# Mutating a minibinder against a fungal FHA domain

The target is an FHA domain-containing protein from the fungal family Psathyrellaceae, and the sequence may cover just one domain of it.

Target: MPTLFINLSPAKDSFAFTPKHLNLSNGPIILGSADQTGTQGEPSRESLPHNGWFGPLPTPPPSKKSSNPVEEIYPLSLSAMHAKIWMQGGKVFISDMGAAFKTFVNGACVTNEMELRSGDLLALGSKIPRNRNTPAHITDDQLKPLVAVITIS

The site is made mostly of loops, and an 89-residue minibinder meets it with a sheet of strands.

Starting design: GYTLAEDVKSVRRGSYLPVRATLEDKNGREITIAMLISIDKKENKARQLAVKVEGDPDIDKIDIKPTFKDNILTVKINDEVSFEIDVSQ

Predicted structure:
């Protein structure tokens, strides 16, 4: 059985992430937010190039004399278990796992399973408008969705 | 006023809780509110970090008041609709 890989590369204006190279030959992969600390008592979900966990970008470490740790920066619209991808019959499919900010392929909302093809734009979440309820410390980057250009090989 | 049109969608992300609520007005028109709420279990506090409203009215007419106590997040919308989410798991 040939191996089937999917690459997710950041699209223009996406929340930044390190590209992913995922092997679908070993079953479905969940796309979602990493959790590198287990601060809630759950097992960590470390972001690696070969898994579907999108971590916050590494922030620059604070200076040696800074007393304020830098807050981790990650997309606000990304859920922990956001979407699931799998291969079937040599094709790649995606479904939304009930994510609050939804999942989109080429701008179309994923309501059932949908085929992914090379060149597709996959959005995990949506752009969140800044409004009067947005805390002042939330950056424009955090309001961006994670958008990937899909390559299937 | 508004009522809940369907069960609330929520997939927890650690101390952050993305929540999607679909509400219905008296005329049967739906609005969908996606929100991200941060939870501080030590201080028993909740804070809304982000909101996106789809439908009519505009976000400027939607008031969201999250409160948190003893692993229960309570969200009130326009002081008319309330729902709870248990985050103990």

All structures and outcomes here come from computation, and no affinity is measured. Mutated residues always belong to the binder, and the residues they contact belong to the target.

## Strands 3 and 4

The first trial is Ala34Ser + Lys52Ile. Ala34 rests on the target's Phe101, while Lys52 hydrogen-bonds to Ser126 and the Lys127 backbone and lies against Pro129. Computed binding is tighter, and the pair enters the working design. Ser34 keeps Phe101 and adds a hydrogen bond to the Ala100 backbone, while Ile52 gives up the lysine's bonds to sit on Phe101. A hydrophobic side chain plausibly suits that ring, though either mutation could supply the gain.

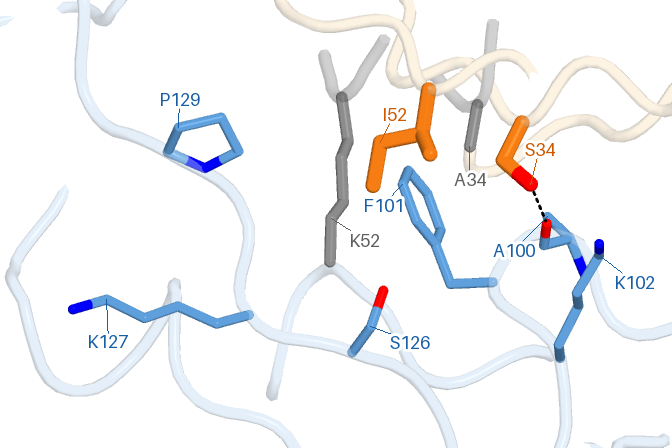
Lys52Ile and Ala34Ser near Ala100, Phe101 and Ser126, with old side chains gray, new ones orange and target residues blue. Dashes in these pictures mark polar contacts in a single prediction; the text follows the consensus of the predictions, so the two can differ.

Leu49Asp + Ile52Trp replaces the new Phe101 contact and a leucine that lies against Asn133 and Pro135, its backbone bonded to Asn131. The binder is now predicted to bind far less readily. No reliable pose emerges, so new contacts cannot be read. A charge beside Pro135 or a bulky indole beside Phe101 could be responsible.

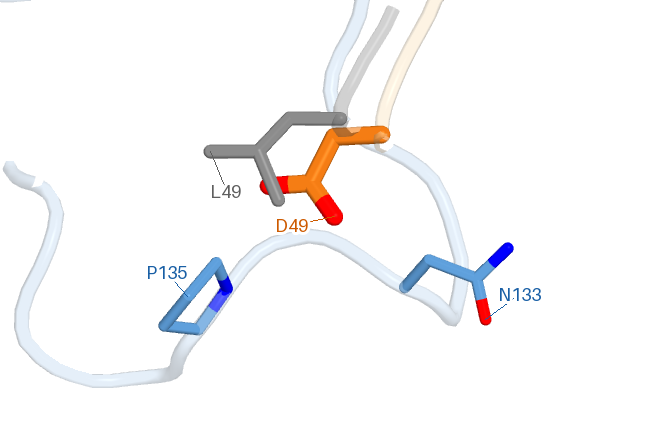
Leu49Asp beside the target's Asn133 and Pro135.

## Strands 1 and 2 and their neighbors

In Arg12Leu + Arg13His, the outgoing Arg12 bonds to the Leu76 backbone, and Arg13 forms salt bridges with Asp35 and Glu42, close to the like-charged Arg45. The variant is predicted to perform on par with the working design and is not kept. Leu12 finds no lasting partner and His13 only grazes Ser33 and Leu78, so the arginines' contacts seem dispensable here.

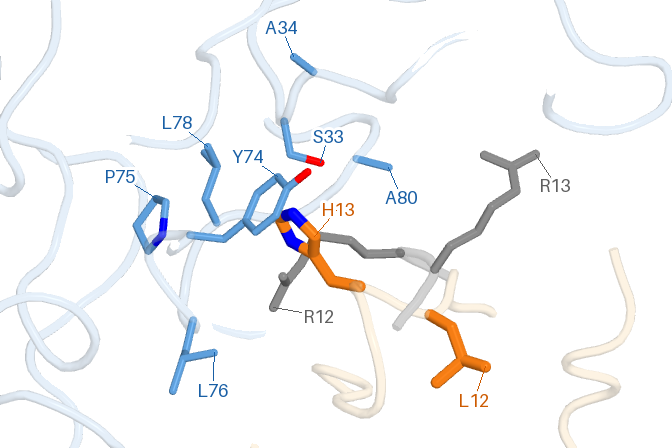
Arg13His and Arg12Leu near the target's Ser33, Leu76 and Leu78.

Next comes Val11Glu + Pro18Gly + Thr32Asp. Val11 brushes Ala80, Pro18 rests on Phe101, and Thr32 lies against Lys102. The calculation gives tighter binding, and all three mutations are carried forward. Glu11 hydrogen-bonds to Ser79 and the Ala80 backbone, Asp32 forms a salt bridge with Lys102, and Gly18 only skims Ala100 and Phe101. Arg13 also picks up a bond to the Leu78 backbone. The new polar pairings are a likely source of the gain, but none is isolated.

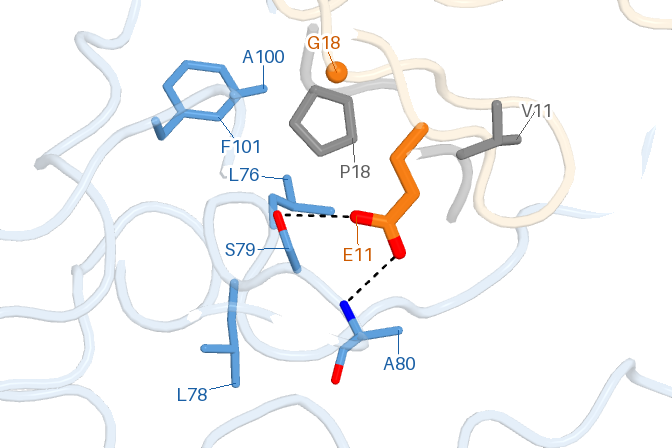
Pro18Gly and Val11Glu near the target's Ser79, Ala80 and Phe101.

Asp7Pro + Glu54Tyr changes a loop residue with no lasting contact and a strand 4 glutamate salt-bridged to Lys102. The binder is expected to bind more readily, and both mutations join the working design. Tyr54 lays its ring against Lys102 and Phe104 and hydrogen-bonds to Ser126, while Ala50 gains Pro129. With Asp32 already pairing with the lysine, a ring may be worth more than another acid. Pro7 makes no steady contact, though an indirect contribution is possible.

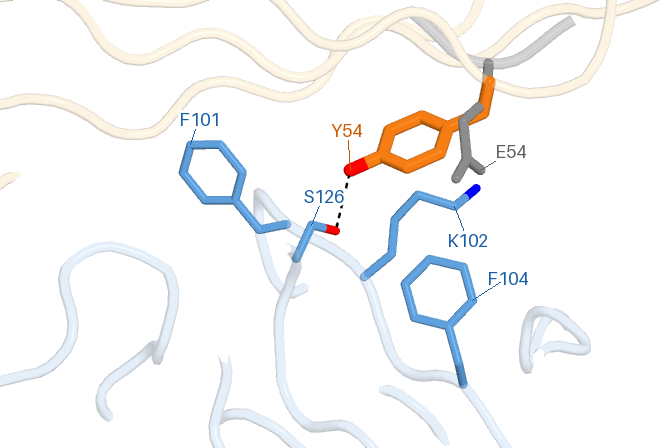
Glu54Tyr among the target's Lys102, Phe104 and Ser126.

Arg13Tyr + Arg20Phe makes two arginines aromatic. Arg13 now bonds to Ser33 and the Leu78 backbone. Arg20 forms a salt bridge with Asp96, bonds to the Ala99 backbone, and lies along Ala100 and the like-charged Lys102. In the prediction, the variant falls far below the working design. Tyr13 spreads over Leu76 to Ser79, Ala100 and Phe101, but Phe20 retains only Ala100. Losing Arg20's polar anchoring may outweigh everything the tyrosine adds.

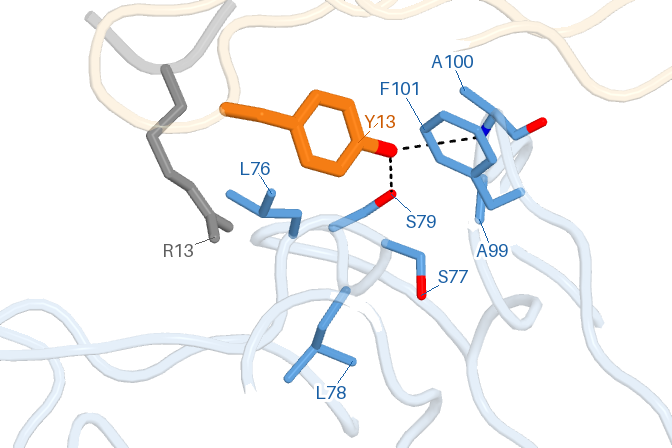
Arg13Tyr near the target's Leu76 to Ser79, Ala100 and Phe101.

Glu11Arg + Val19Ala reverses the charge of the residue bonded to Ser79 and Ala80 and trims a valine that grazes Ala100. Binding is computed to be weaker. Arg11 touches Ala80 without the hydrogen bonds, and Ala19 grazes Ala100 as before. This loop probably prefers a side chain that can accept hydrogen bonds, which arginine cannot.

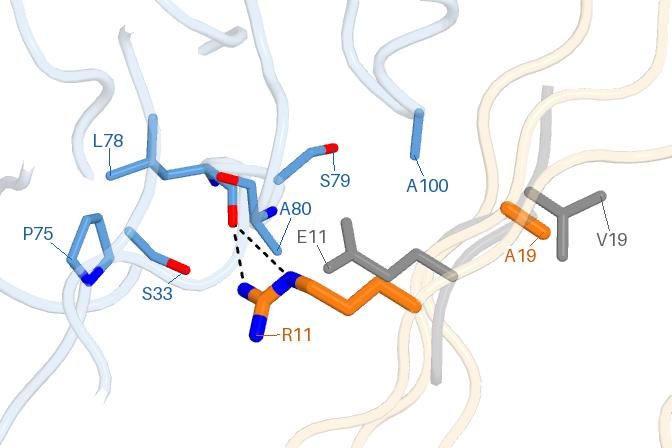
Glu11Arg and Val19Ala near the target's Ser79, Ala80 and Ala100.

Arg13Val + Tyr16Met removes the bonds to Ser33 and Leu78, along with a tyrosine that bonds to His137 and rests on Ile138. The modelled binder engages the target much less readily. Both replacements make only glancing contacts around Leu76, and the binder's Leu36 loses Ile128. Since position 13 tolerates histidine in an earlier trial, suspicion leans toward the missing tyrosine.

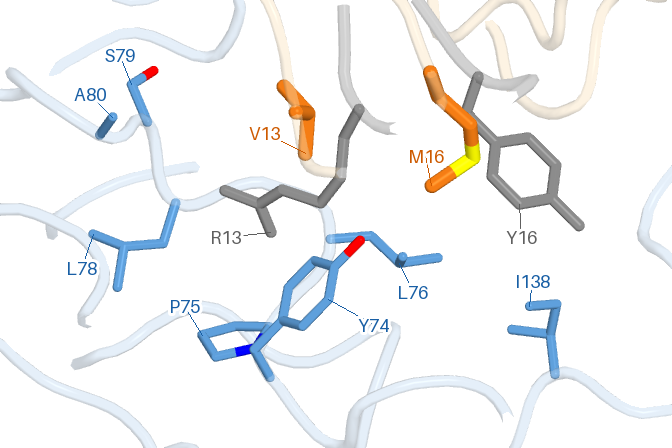
Arg13Val and Tyr16Met near the target's Tyr74, Leu76, Leu78 and Ile138.

## Around the target's Phe101 and Pro129

Ala50Leu + Ile52Ala shifts bulk along strand 4, where Ala50 touches Pro129 and Ile52 touches both Pro129 and Phe101. The variant is predicted to do far worse than the working design. Leu50 reaches Leu76, Ile128 and Leu143, and Ala52 keeps only Phe101. Neither holds Pro129, and the bonds from Tyr16 to His137 and from Glu11 to Ala80 disappear. The redistributed bulk may seat the sheet less well.

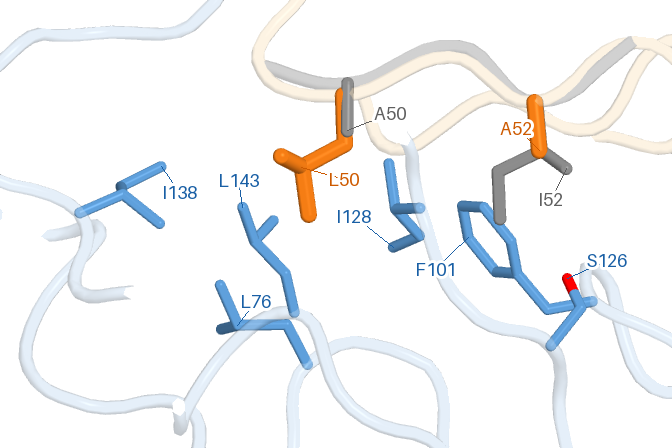
Ala50Leu and Ile52Ala near the target's Leu76, Phe101 and Ile128, with the old binder overlaid on the new pose.

Val19Pro + Arg20Met + Met35Asn alters the arginine bound to Asp96 and Ala99, plus residues that lightly touch Ala100 and Phe101, respectively. Computed binding is much weaker. The pose shifts, Met20 holds only Ala100, Pro19 loses contact, and Asn35 stays marginal. The lost salt bridge is again a suspect, though proline may also distort strand 2.

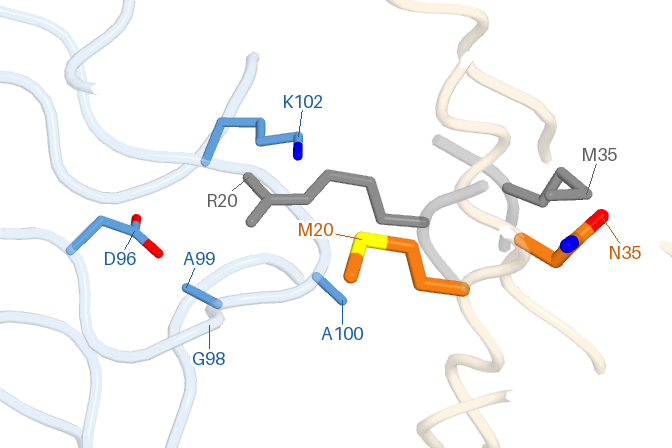
Arg20Met and Met35Asn near the target's Asp96, Ala99 and Ala100.

## Both ends of the sheet

Glu11Leu + Tyr54Met replaces the glutamate bonded to Ser79 and Ala80 and the tyrosine that meets Lys102, Phe104 and Ser126. The binder is now expected to bind far less readily. Leu11 still touches Ser79 and Ala80, and Met54 touches only Lys102. Neither can reproduce the old hydrogen bonds, which plausibly explains the drop together with the lost Phe104 contact.

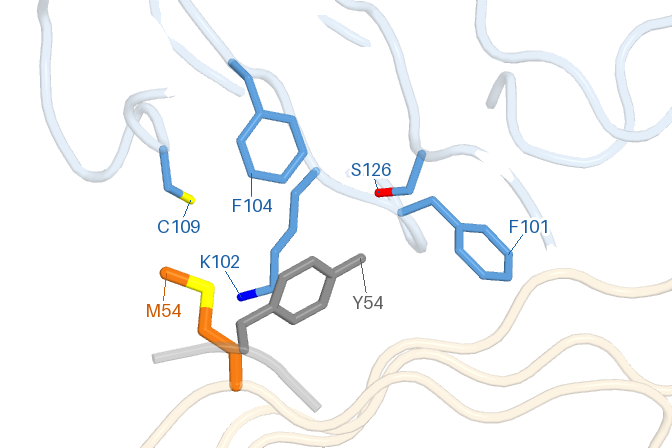
Tyr54Met beside the target's Lys102, Phe104 and Ser126.

In Glu11Gln + Arg13Ile + Leu36Ile, the old residues bond to Ser79 and Ala80, bond to Ser33 and Leu78, and touch Ile128, respectively. Predicted performance matches the working design, which stays unchanged. Gln11 bonds to the backbones of Ala80, Met81 and Met97, suggesting that hydrogen bonding matters more than charge here. Both isoleucines settle on Leu76 and Phe101, perhaps compensating as Tyr16 leaves His137 and Ile138 for Leu76.

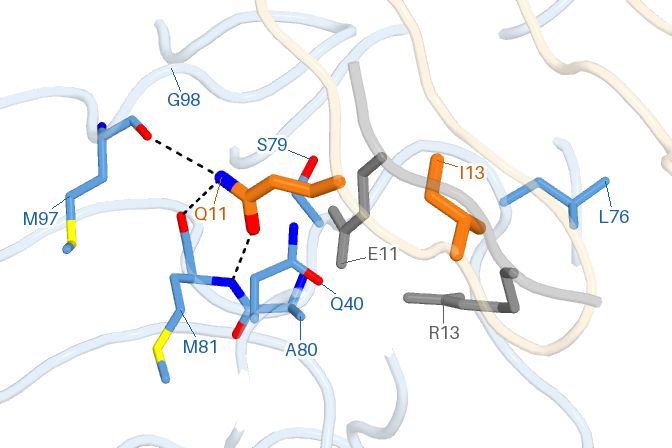
Glu11Gln and Arg13Ile near the target's Leu76, Ala80, Met81 and Met97.

Glu11Gly + Leu49Phe removes the side chain bonded to Ser79 and Ala80 and enlarges the one against Asn133 and Pro135. The calculation returns weaker binding. Phe49 preserves the leucine's contacts, including the backbone bond to Asn131, and adds Thr134. Gly11 has no steady partner, making it the likelier cause.

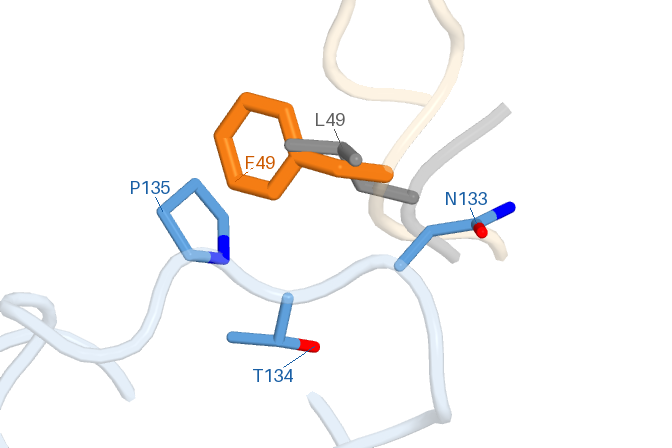
Leu49Phe beside the target's Asn133, Thr134 and Pro135.

## Along the target's Ser126 to Pro135 loop

Met35Gln + Ile52Phe changes a methionine that grazes Phe101 and the isoleucine spanning Phe101 and Pro129. The modelled binder binds less readily. Gln35 remains marginal, while Phe52 meets Phe101, Ser126 and Ile128. Both it and Ala50 lose Pro129, so the ring may be too large to let this loop sit close.

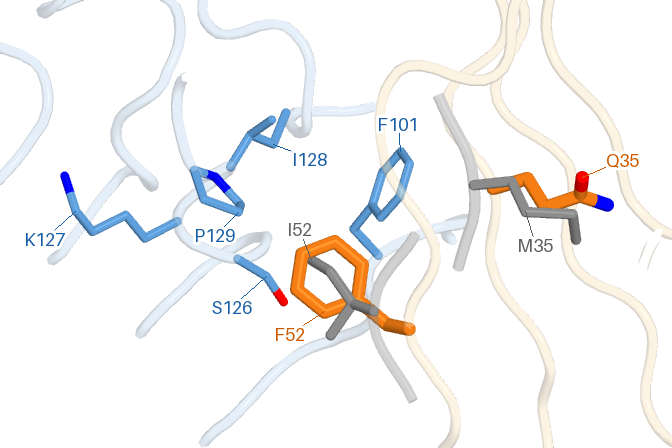
Ile52Phe and Met35Gln near the target's Phe101, Ser126, Ile128 and Pro129.

Lys9Ser + Ala50Tyr shortens a lysine lying on Gly98 and enlarges the alanine on Pro129. The variant is predicted to fare far worse than the working design. Ser9 bonds to the Gly98 backbone and Tyr50 touches Ile128 and Pro129, but Ile52 loses Pro129. As with Leu50, crowding is plausible, although the lysine's removal could also count.

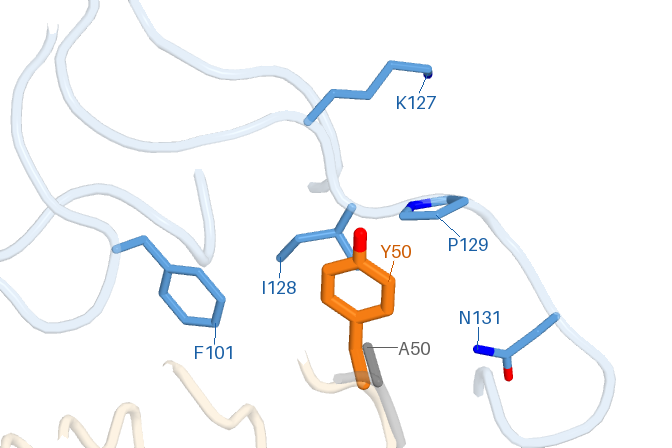
Ala50Tyr near the target's Ile128, Pro129 and Asn131.

Val19Glu + Asp32Phe + Leu49Val alters the light contact with Ala100, the salt bridge to Lys102, and the leucine that meets Asn131, Asn133 and Pro135. Binding is computed to be much weaker. Glu19 stays peripheral, Phe32 touches Lys102 with no charge to pair, and Val49 keeps only Pro135. Tyr16 also leaves His137 and Ile138. These losses probably add up.

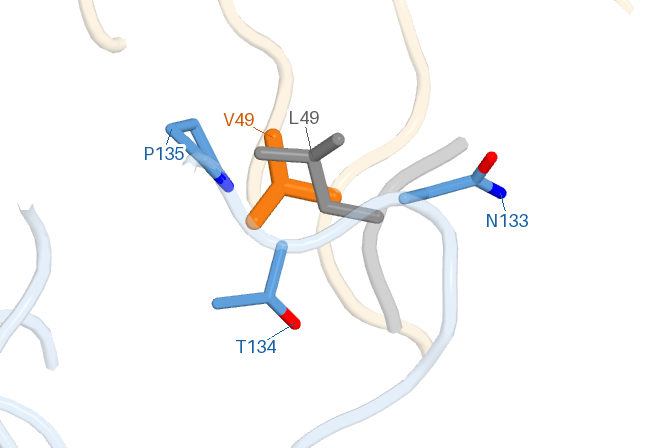
Leu49Val beside the target's Asn133, Thr134 and Pro135.

Lys9Gln + Ile52Pro changes the residues resting on Gly98 and on Phe101 and Pro129. The binder is predicted to bind much less readily. Gln9 keeps Gly98, while Pro52 keeps only Phe101. That modest contact change hardly explains the drop, but proline lacks a backbone NH and may disrupt strand 4.

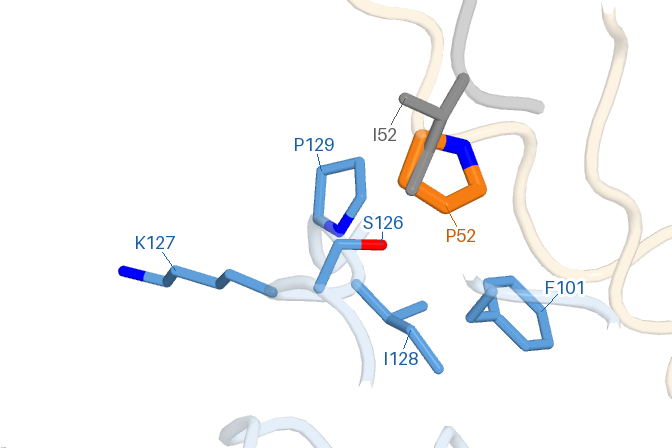
Ile52Pro near the target's Phe101 and Pro129.

## Strand 1 against the target's Leu76 to Ala80

Glu11Leu + Arg13Val replaces the side chains bonded to Ser79 and Ala80 and to Ser33 and Leu78. Predicted performance falls below that of the working design. Leu11 touches Ser79 and Val13 touches Leu76, without hydrogen bonds, which likely accounts for the decline. Each mutation does worse still in its earlier pairing, indirectly pointing to costs from Tyr54Met and Tyr16Met.

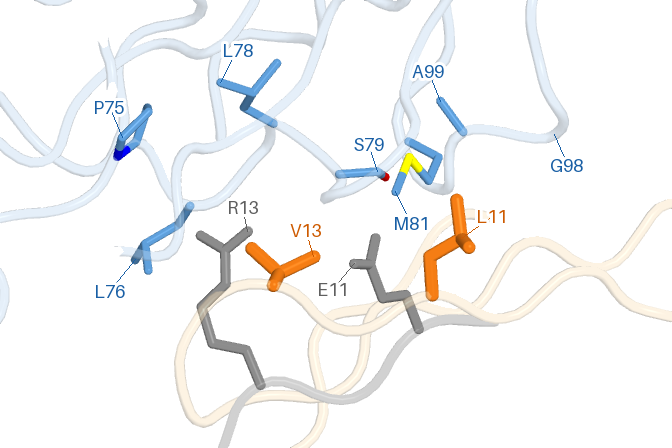
Arg13Val and Glu11Leu near the target's Leu76, Leu78 and Ser79.

## What this target wants from a binder

The best design overall is the one reached in the fifth trial, carrying Asp7Pro + Val11Glu + Pro18Gly + Thr32Asp + Ala34Ser + Lys52Ile + Glu54Tyr. It is predicted to bind far better than the start, with a confidently modelled interface.

Final design: GYTLAEPVKSERRGSYLGVRATLEDKNGREIDISMLISIDKKENKARQLAVIVYGDPDIDKIDIKPTFKDNILTVKINDEVSFEIDVSQ

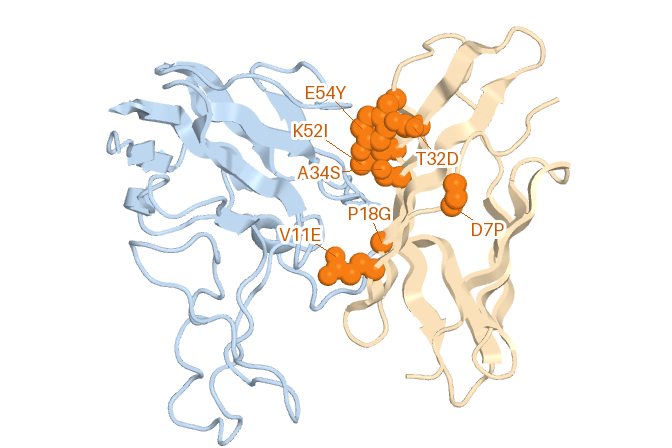
The whole final complex, with the target pale blue, the binder pale orange and side chains that differ from the start as orange spheres.

Because mutations come in groups, the preferences at single positions are inferences. The predictions favor polar anchors around a closely fitted hydrophobic center. The binder's position 11 suits glutamate, or apparently glutamine, hydrogen-bonding to the target's Ser79 and Ala80 loop. Arg20 pairs with the target's Asp96, Asp32 pairs with its Lys102, and the small Ser34 bonds to its Ala100 backbone.

In the center, the predictions favor a small Ala50 and a medium, branched Ile52 against the target's Pro129 and Phe101, with Leu49 along its Asn133 and Pro135. Tyrosines offer both a ring and a hydroxyl at the edges, Tyr54 to the target's Phe104 and Ser126, and Tyr16 to its His137 and Ile138. Position 13 looks more permissive, with histidine and isoleucine each appearing in a variant that holds level.

The predictions argue against nonpolar or positive side chains at 11, a nonpolar replacement for Arg20, methionine in place of either tyrosine, extra bulk at 50, and alanine, proline or an aromatic ring at 52. Added contacts tend not to pay when they cost the existing anchors or the close fit against the target's Pro129.